# Shaping a nanobody against a transcobalamin-like domain

The target is a protein from the Bacillaceae that contains a transcobalamin-like C-terminal domain, and the sequence here may be just one domain of it. The site is a patch of strands and neighboring loops.

Target sequence: MKKFNWIFLLLTLSMFIVGCQANDQTSNTNGTVTITISENKQEEIIATKEIELNDETNLMTLMEENFDIVVEGDGFITAIEGEEQVPDNNLYWMYTVNGEQANVGASDFELSPNDKVNFDLQEVSY

The binder is a nanobody of 121 residues, which starts as: EVQLVESGGGTVQPGGSLRLSCEVSGTSSALLIMGWDRQAPGKQRELVATIVLYSYKKYADSVKGRFAISRDKDKNTVYLEMNNLKPEDTAVYYCDVLYVPSDTGERRTSWGQGTQVTVSS

Computed backbone of the complex, before any changes:
Amino acid sequence: MKKFNWIFLLLTLSMFIVGCQANDQTSNTNGTVTITISENKQEEIIATKEIELNDETNLMTLMEENFDIVVEGDGFITAIEGEEQVPDNNLYWMYTVNGEQANVGASDFELSPNDKVNFDLQEVSY
Amino acid sequence: EVQLVESGGGTVQPGGSLRLSCEVSGTSSALLIMGWDRQAPGKQRELVATIVLYSYKKYADSVKGRFAISRDKDKNTVYLEMNNLKPEDTAVYYCDVLYVPSDTGERRTSWGQGTQVTVSS
Repeated sequence: MKKFNWIFLLLTLSMFIVGCQANDQTSNTNGTVTITISENKQEEIIATKEIELNDETNLMTLMEENFDIVVEGDGFITAIEGEEQVPDNNLYWMYTVNGEQANVGASDFELSPNDKVNFDLQEVSY
Repeated sequence: EVQLVESGGGTVQPGGSLRLSCEVSGTSSALLIMGWDRQAPGKQRELVATIVLYSYKKYADSVKGRFAISRDKDKNTVYLEMNNLKPEDTAVYYCDVLYVPSDTGERRTSWGQGTQVTVSS
């Protein structure tokens, strides 16, 4: 009856794999986020991507890796996917996270699994 | 509703400098634009400077290179550093904000009561 020894070796390998998974579970950075690029208060969708975090949670870094963006100054996105903001017409790239207007720049925002981000080119004026 | 309190106005000689401050307080809100307008006697109110979030700055042509707007991330405070002041800069300076209240999600504007800047020649 040699089947039990082989099963024991598989269980030992499984215990090693479980140990590796335990080390992997220490991060909430595994998972996906959804980033949508739109215009005119989401009336026109340019792109939507589901992006794996893979231990990268910085919003600016994910934008740089997954979209064609232009960044000016200390981390201001001025163009996304070839669509440039037009400050003279009060058109700016704004973003929300889970439907809430962000109050920090993208370089200062850390994402969580299942976050829904929307960058929208919209009129912002008094 | 937010409250805006301006400070830092006063009287200076031509060529002088002033720093205006505006502290914004109230319920939790996203501040989209913070800025400064001014109104001189007998004139229309005019935009002086704005900052969108923490980054994009816009100035009236008459103040470019002399005025600098900035915002404190840790305090909802906007500043206007005014250098090389001229008699034509004499005005009441108003702080203003465009914000999004977390309860409604709808954009709103608010204005301060103003602070006097006088440049006497």

Numbering runs sequentially along each chain, with no antibody scheme. The target's strands supply F76, T78, Y92 and M94, while its loops supply D74, P87, D88, the stretch from Q101 to G105, and the tail from V124 to Y126.

All structures and binding outcomes here are computed predictions, and none has been measured. Each design is made from the best one so far, called the parent, and compared with it.

## Around the target's tail and P87

The first design carries L32S and D96K, and is predicted to bind far more loosely than the parent. In the parent, L32 of CDR1 rests against target Q101 and V124, while D96 of CDR3 lies against target Y126 and hydrogen bonds to it. The variant cannot be placed reliably. Shrinking the leucine or reversing the charge could each be responsible.

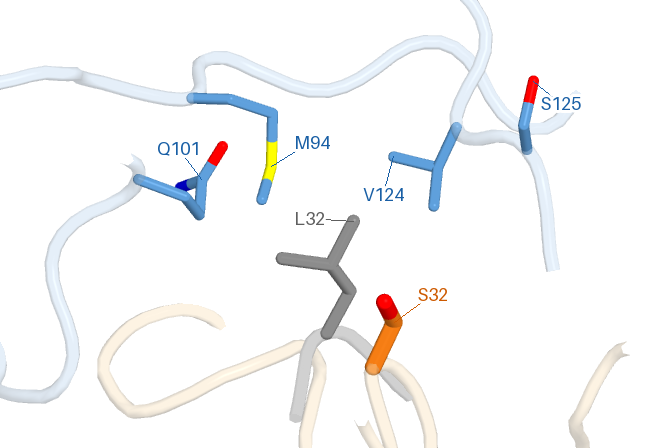
L32S beside target M94, Q101, V124 and S125, with the old side chain gray, the new one orange and target residues blue. Dashes in these pictures mark polar contacts in a single prediction; only those that persist from model to model count as bonds in the text.

Binding with K58R and P101D is predicted to improve. In CDR2, K58 only grazes target P87 and N90, whereas R58 lies against P87, hydrogen bonds to its backbone and forms a salt bridge with target D88. Arginine's broad charged tip plausibly suits that combination. Binder position 101 has no lasting contact before or after, though an indirect contribution remains possible. Both changes are carried forward.

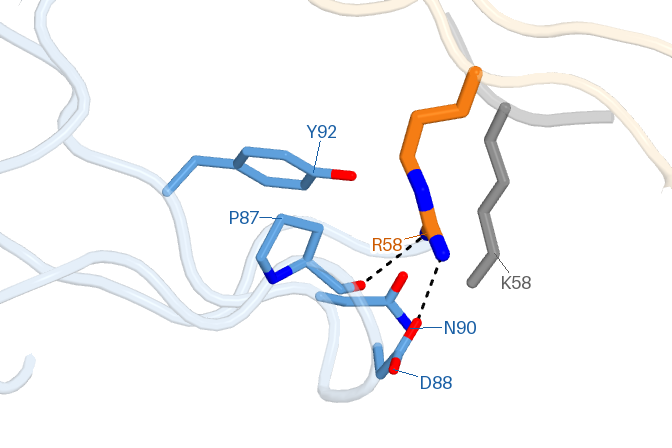
K58R with target P87, D88, N90 and Y92.

The S29Y and L98R variant is expected to bind the target far worse. The parent's S29 merely brushes target N103, and its L98 skims the tail. No dependable complex emerges, and those light contacts do not explain so large a loss. Added bulk or an awkwardly placed charge may be the cause.

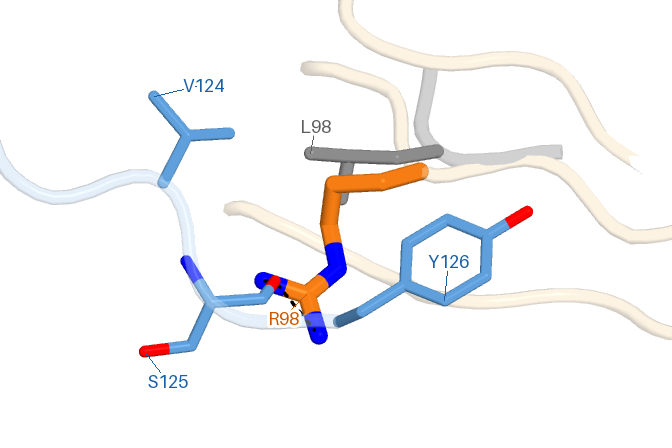
L98R with target V124, S125 and Y126.

When you put Y56R and T109D into the binder, predicted affinity falls sharply. Binder Y56 nestles among target F76, T78, P87 and Y92. Of these, R56 keeps only P87, though it adds a salt bridge to target E72. Meanwhile, D109 nearly loses the contact T109 has with target Y126. The new charge pair apparently cannot make up for the lost packing.

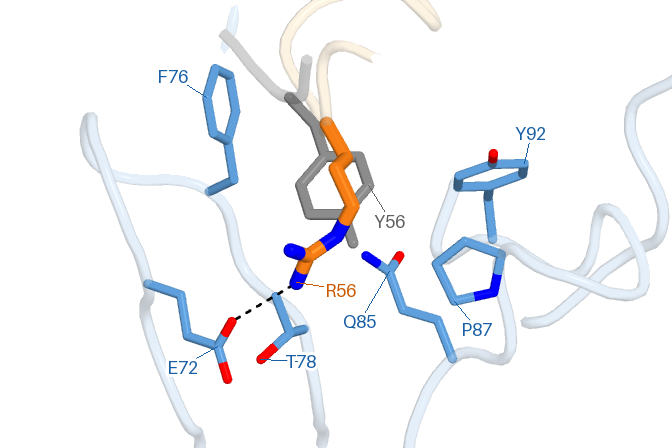
Y56R with target E72, F76, T78, P87 and Y92.

## Across the strands and their flanking loops

The design with L32I and S55D is predicted to be on par with the parent, which stays in place. I32 touches target M94 and Q101 just as leucine does, as befits a similar hydrophobic side chain. Binder position 55 trades target D74 for F76, perhaps because like charges keep apart, and binder V52 loses its contact with F76.

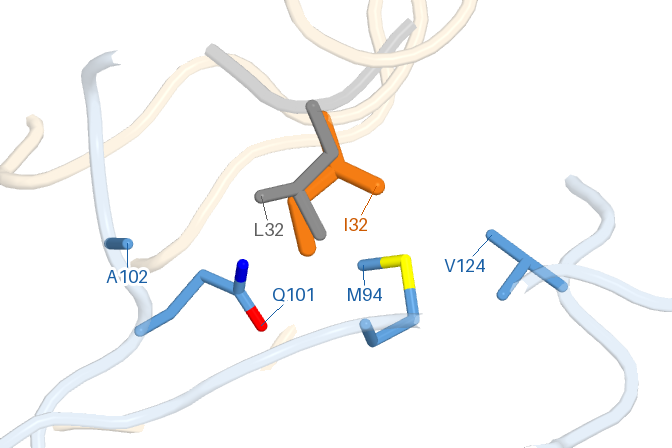
L32I with target M94, Q101, A102 and V124.

Modelled binding with A30W and R107F worsens. W30 spreads over target N103, V104 and G105 and makes a backbone hydrogen bond with N103. F107 meets target M94, Q101 and V124, but gives up arginine's hydrogen bonds to Q101 and Q122. Binder L53 also comes away from target M94. The added aromatic surface seems a poor trade for those interactions, although either change could be at fault.

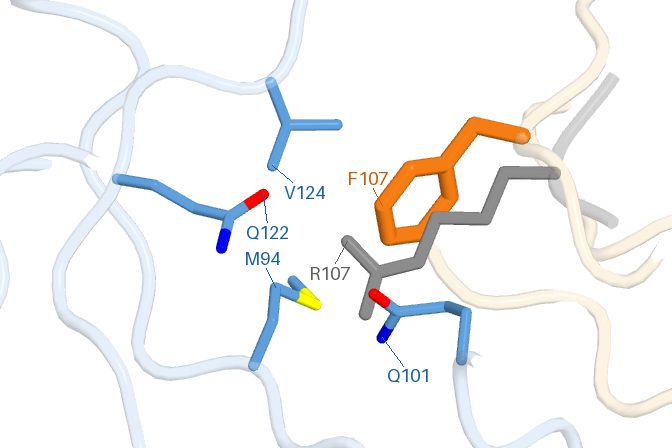
R107F with target M94, Q101, Q122 and V124, the old binder laid onto the new pose.

The L31V and K57R variant is expected to bind about as well as the parent. Binder position 31 only brushes target N103 either way. R57 gains a salt bridge with target D74, and binder L53 picks up contacts from target N103 to G105. These gains leave the flat outcome unexplained, and neither change is kept.

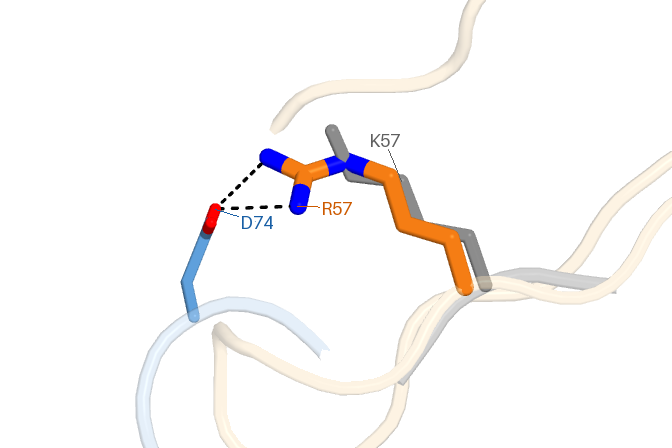
K57R with target D74.

Put A30Y and Y56N into the binder, and computed affinity drops steeply. Y30 adds contact with target A102, but the smaller N56 reaches only target P87 and Y92, letting go of F76 and T78. The salt bridge from binder R58 to target D88 also disappears. This is another large loss in a design lacking the ring at position 56, which suggests that the ring matters.

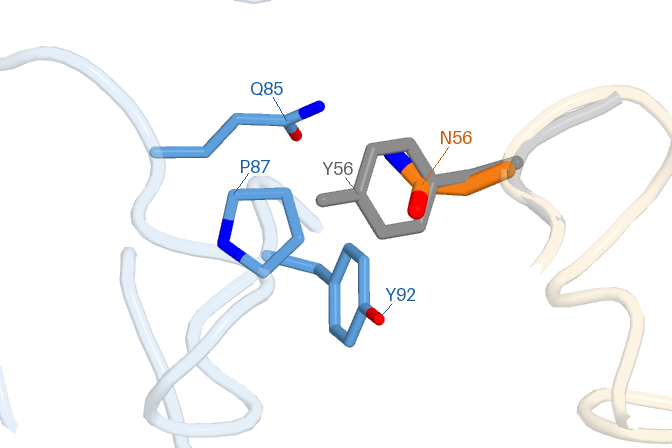
Y56N with target Q85, P87 and Y92, the old binder laid onto the new pose.

Pairing L32I with T109D gives a binder predicted to be level with the parent, so the parent stands. I32 keeps target Q101 but loses M94, and D109 again hardly reaches target Y126. Since T109D is tolerated here, Y56R becomes the likelier cause of the earlier drop with Y56R and T109D.

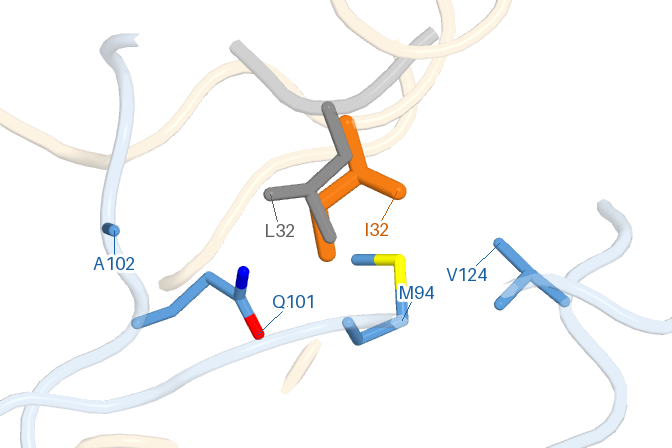
L32I among target M94, Q101, A102 and V124.

Binding with V52W and R107K is predicted to worsen greatly. The parent's V52 sits against target F76 and Y92, and its R107 hydrogen bonds to target Q101 and Q122. With no trustworthy placement for the variant, the reasons are guesses: tryptophan may overfill the space by those rings, and lysine may fail to span the glutamines.

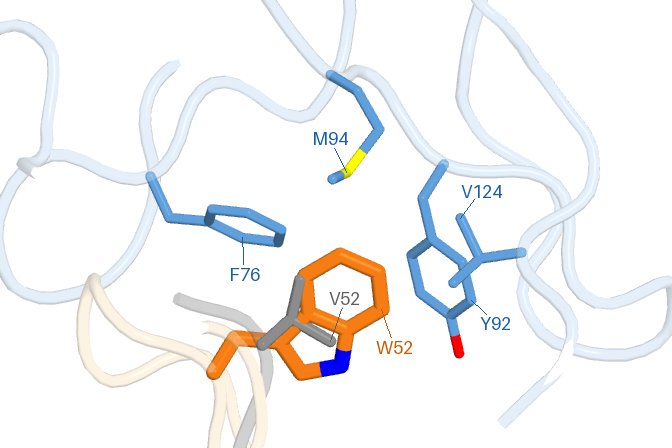
V52W with target F76, Y92, M94 and V124.

The Y56W and V97L variant binds about equally in the prediction, and is not adopted. Of the tyrosine's partners, W56 retains only target Y92, while binder L53 gains contact with Y92 and binder S55 with target F76. Binder position 97 stays at the fringe of target Y126. A different aromatic at 56 appears acceptable, perhaps because its neighbors compensate.

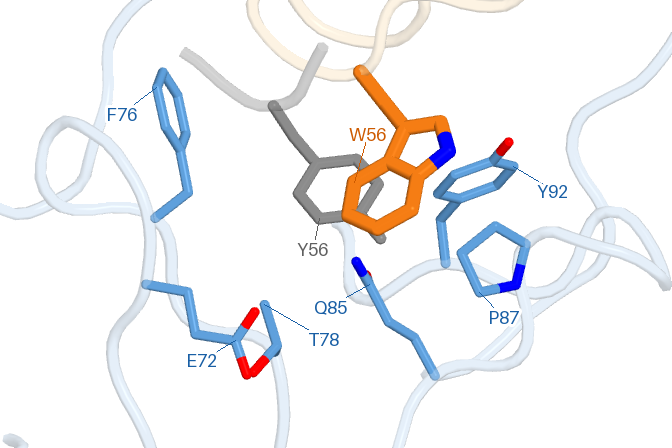
Y56W with target F76, T78, P87 and Y92.

When L32I and L98I go into the binder, predicted affinity falls. I32 preserves the contacts with target M94 and Q101, and I98 settles against target S125 and Y126, which leucine only skims. The contacts do not explain the loss. L32I has been tolerated in other pairs, so suspicion leans toward L98I or the combination.

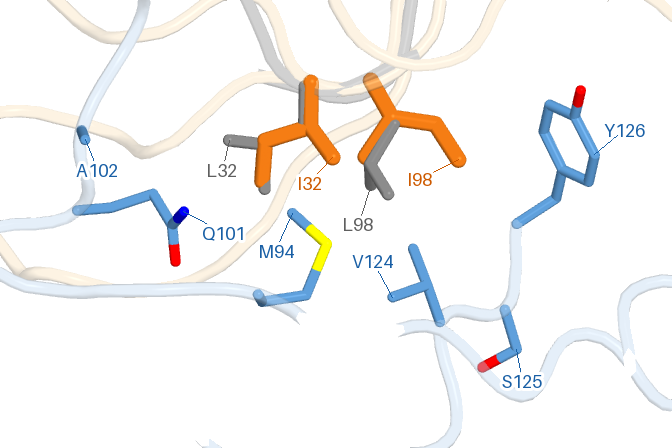
L32I and L98I with target M94, Q101, S125 and Y126.

The design with A30R and M34F is predicted to be a looser binder than the parent. R30 forms a salt bridge with target E100 and a hydrogen bond to the backbone of target Q101, but leaves N103. Binder R58 loses its hydrogen bond to target P87. F34 has no stable target contact, and since this position usually points into a nanobody's core, the ring might disturb the loops from beneath.

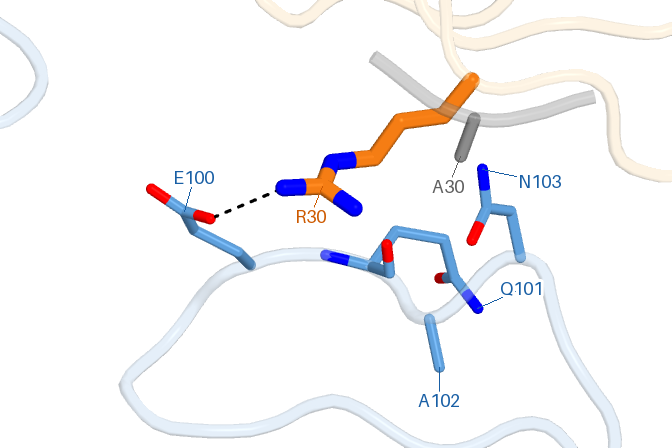
A30R with target E100, Q101, A102 and N103.

Computed binding with I33G and V52G worsens drastically. In the parent, I33 leans on target V124 and Y126, and V52 on target F76 and Y92. The variant finds no convincing position on the target. Glycine removes both hydrophobic side chains and loosens the backbone, and either effect could account for the result.

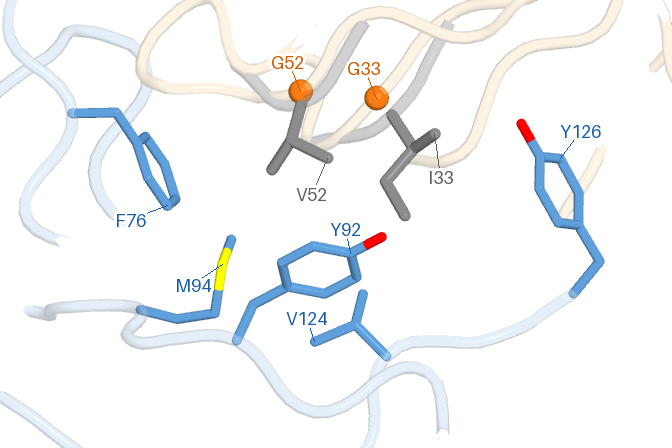
I33G and V52G with target F76, Y92, V124 and Y126, the variant laid onto the earlier design's pose.

## Along the target's N103 loop and tail

The L31P and Y54G variant is expected to bind the target better. P31, like leucine, only grazes target N103, and G54 gives up the tyrosine's contact with target V104. The gains come next door: binder L32 now meets target N103, and binder L53 meets N103 and V104. Glycine may let CDR2 turn closer, or proline may steady CDR1. Both changes enter the new parent, despite the loss of a salt bridge between binder K73 and target D108.

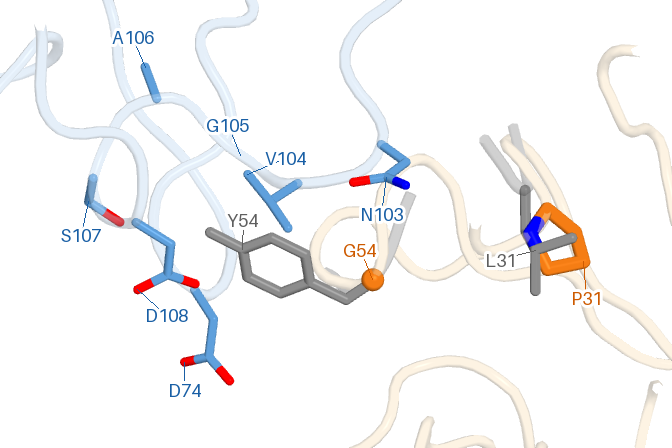
Y54G and L31P with target D74 and the stretch from N103 to D108.

When you put L32Q and T109K into this parent, predicted affinity rises. L32 rests against target Q101 and N103, whereas Q32 lies on target M94 and hydrogen bonds to Q101 and the backbone of A102. Glutamine seems suited to a spot that is part greasy and part polar. K109 keeps the contact with target Y126, and binder R107 gains one with target V124. The two changes cannot be credited separately, and both are carried forward.

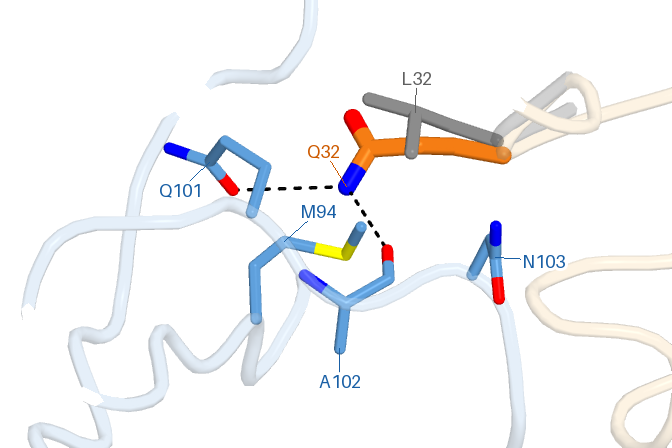
L32Q with target M94, Q101, A102 and N103.

The design with P31I and L98I is predicted to be on par with the parent, and is not kept. Binder position 31 still only brushes target N103, while I98 holds target Y126 but loses V124. Proline therefore looks dispensable at 31 in this setting, and L98I does not always come with a penalty.

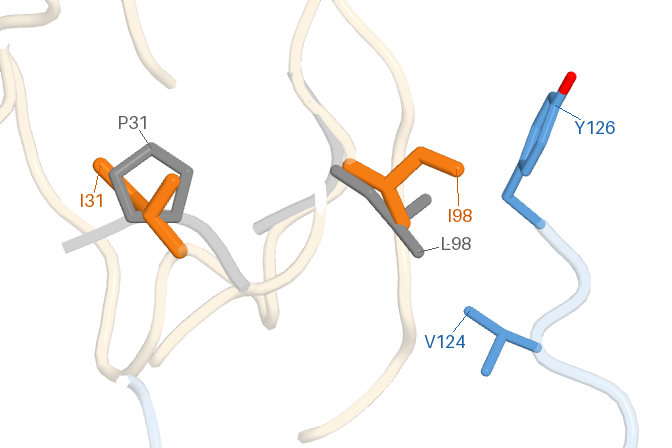
L98I and P31I with target V124 and Y126.

## What this target wants from a binder

The best design combines L31P, L32Q, Y54G, K58R, P101D and T109K. It is predicted to bind far better than the starting nanobody, with a confidently modelled interface.

Final sequence: EVQLVESGGGTVQPGGSLRLSCEVSGTSSAPQIMGWDRQAPGKQRELVATIVLGSYKRYADSVKGRFAISRDKDKNTVYLEMNNLKPEDTAVYYCDVLYVDSDTGERRKSWGQGTQVTVSS

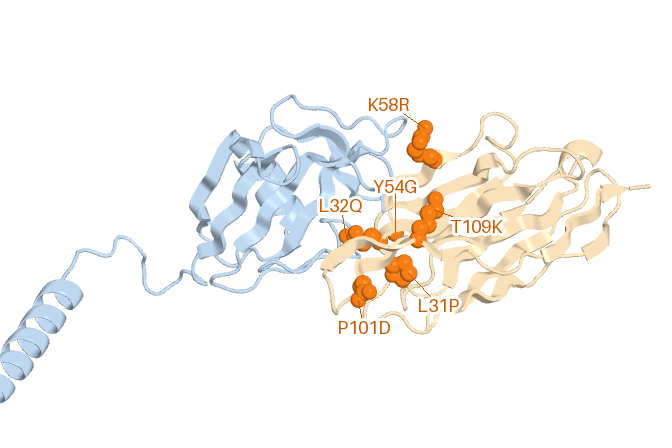
The whole final complex, with the target pale blue, the binder pale orange and side chains that differ from the start as orange spheres.

The predictions favor a hydrophobic center in CDR2. A compact V52 and an aromatic residue at 56 cover target F76 and Y92, while binder L53 spans target F76, M94, Y95 and the N103 loop. Glycine works at binder position 54, at least alongside L31P. At the rim, binder K57 and R58 offer positive charges to target D74 and D88.

Around target Q101, the favored side chains can hydrogen bond: glutamine at binder position 32 and arginine at 107. The target's tail is held by the binder's hydrophobic I33 and L98, together with K109.

Because the changes come in pairs, the warnings are inferences. The predictions argue against replacing the ring at binder position 56 with arginine or asparagine, stripping 33 and 52 down to glycine, or putting tryptophan at 52. Designs with large residues at 30, positive charges at 96 or 98, or a replacement for R107 also fare worse. An added salt bridge does not reliably improve predicted binding, so the favored approach is to add polar contacts while keeping the hydrophobic center intact.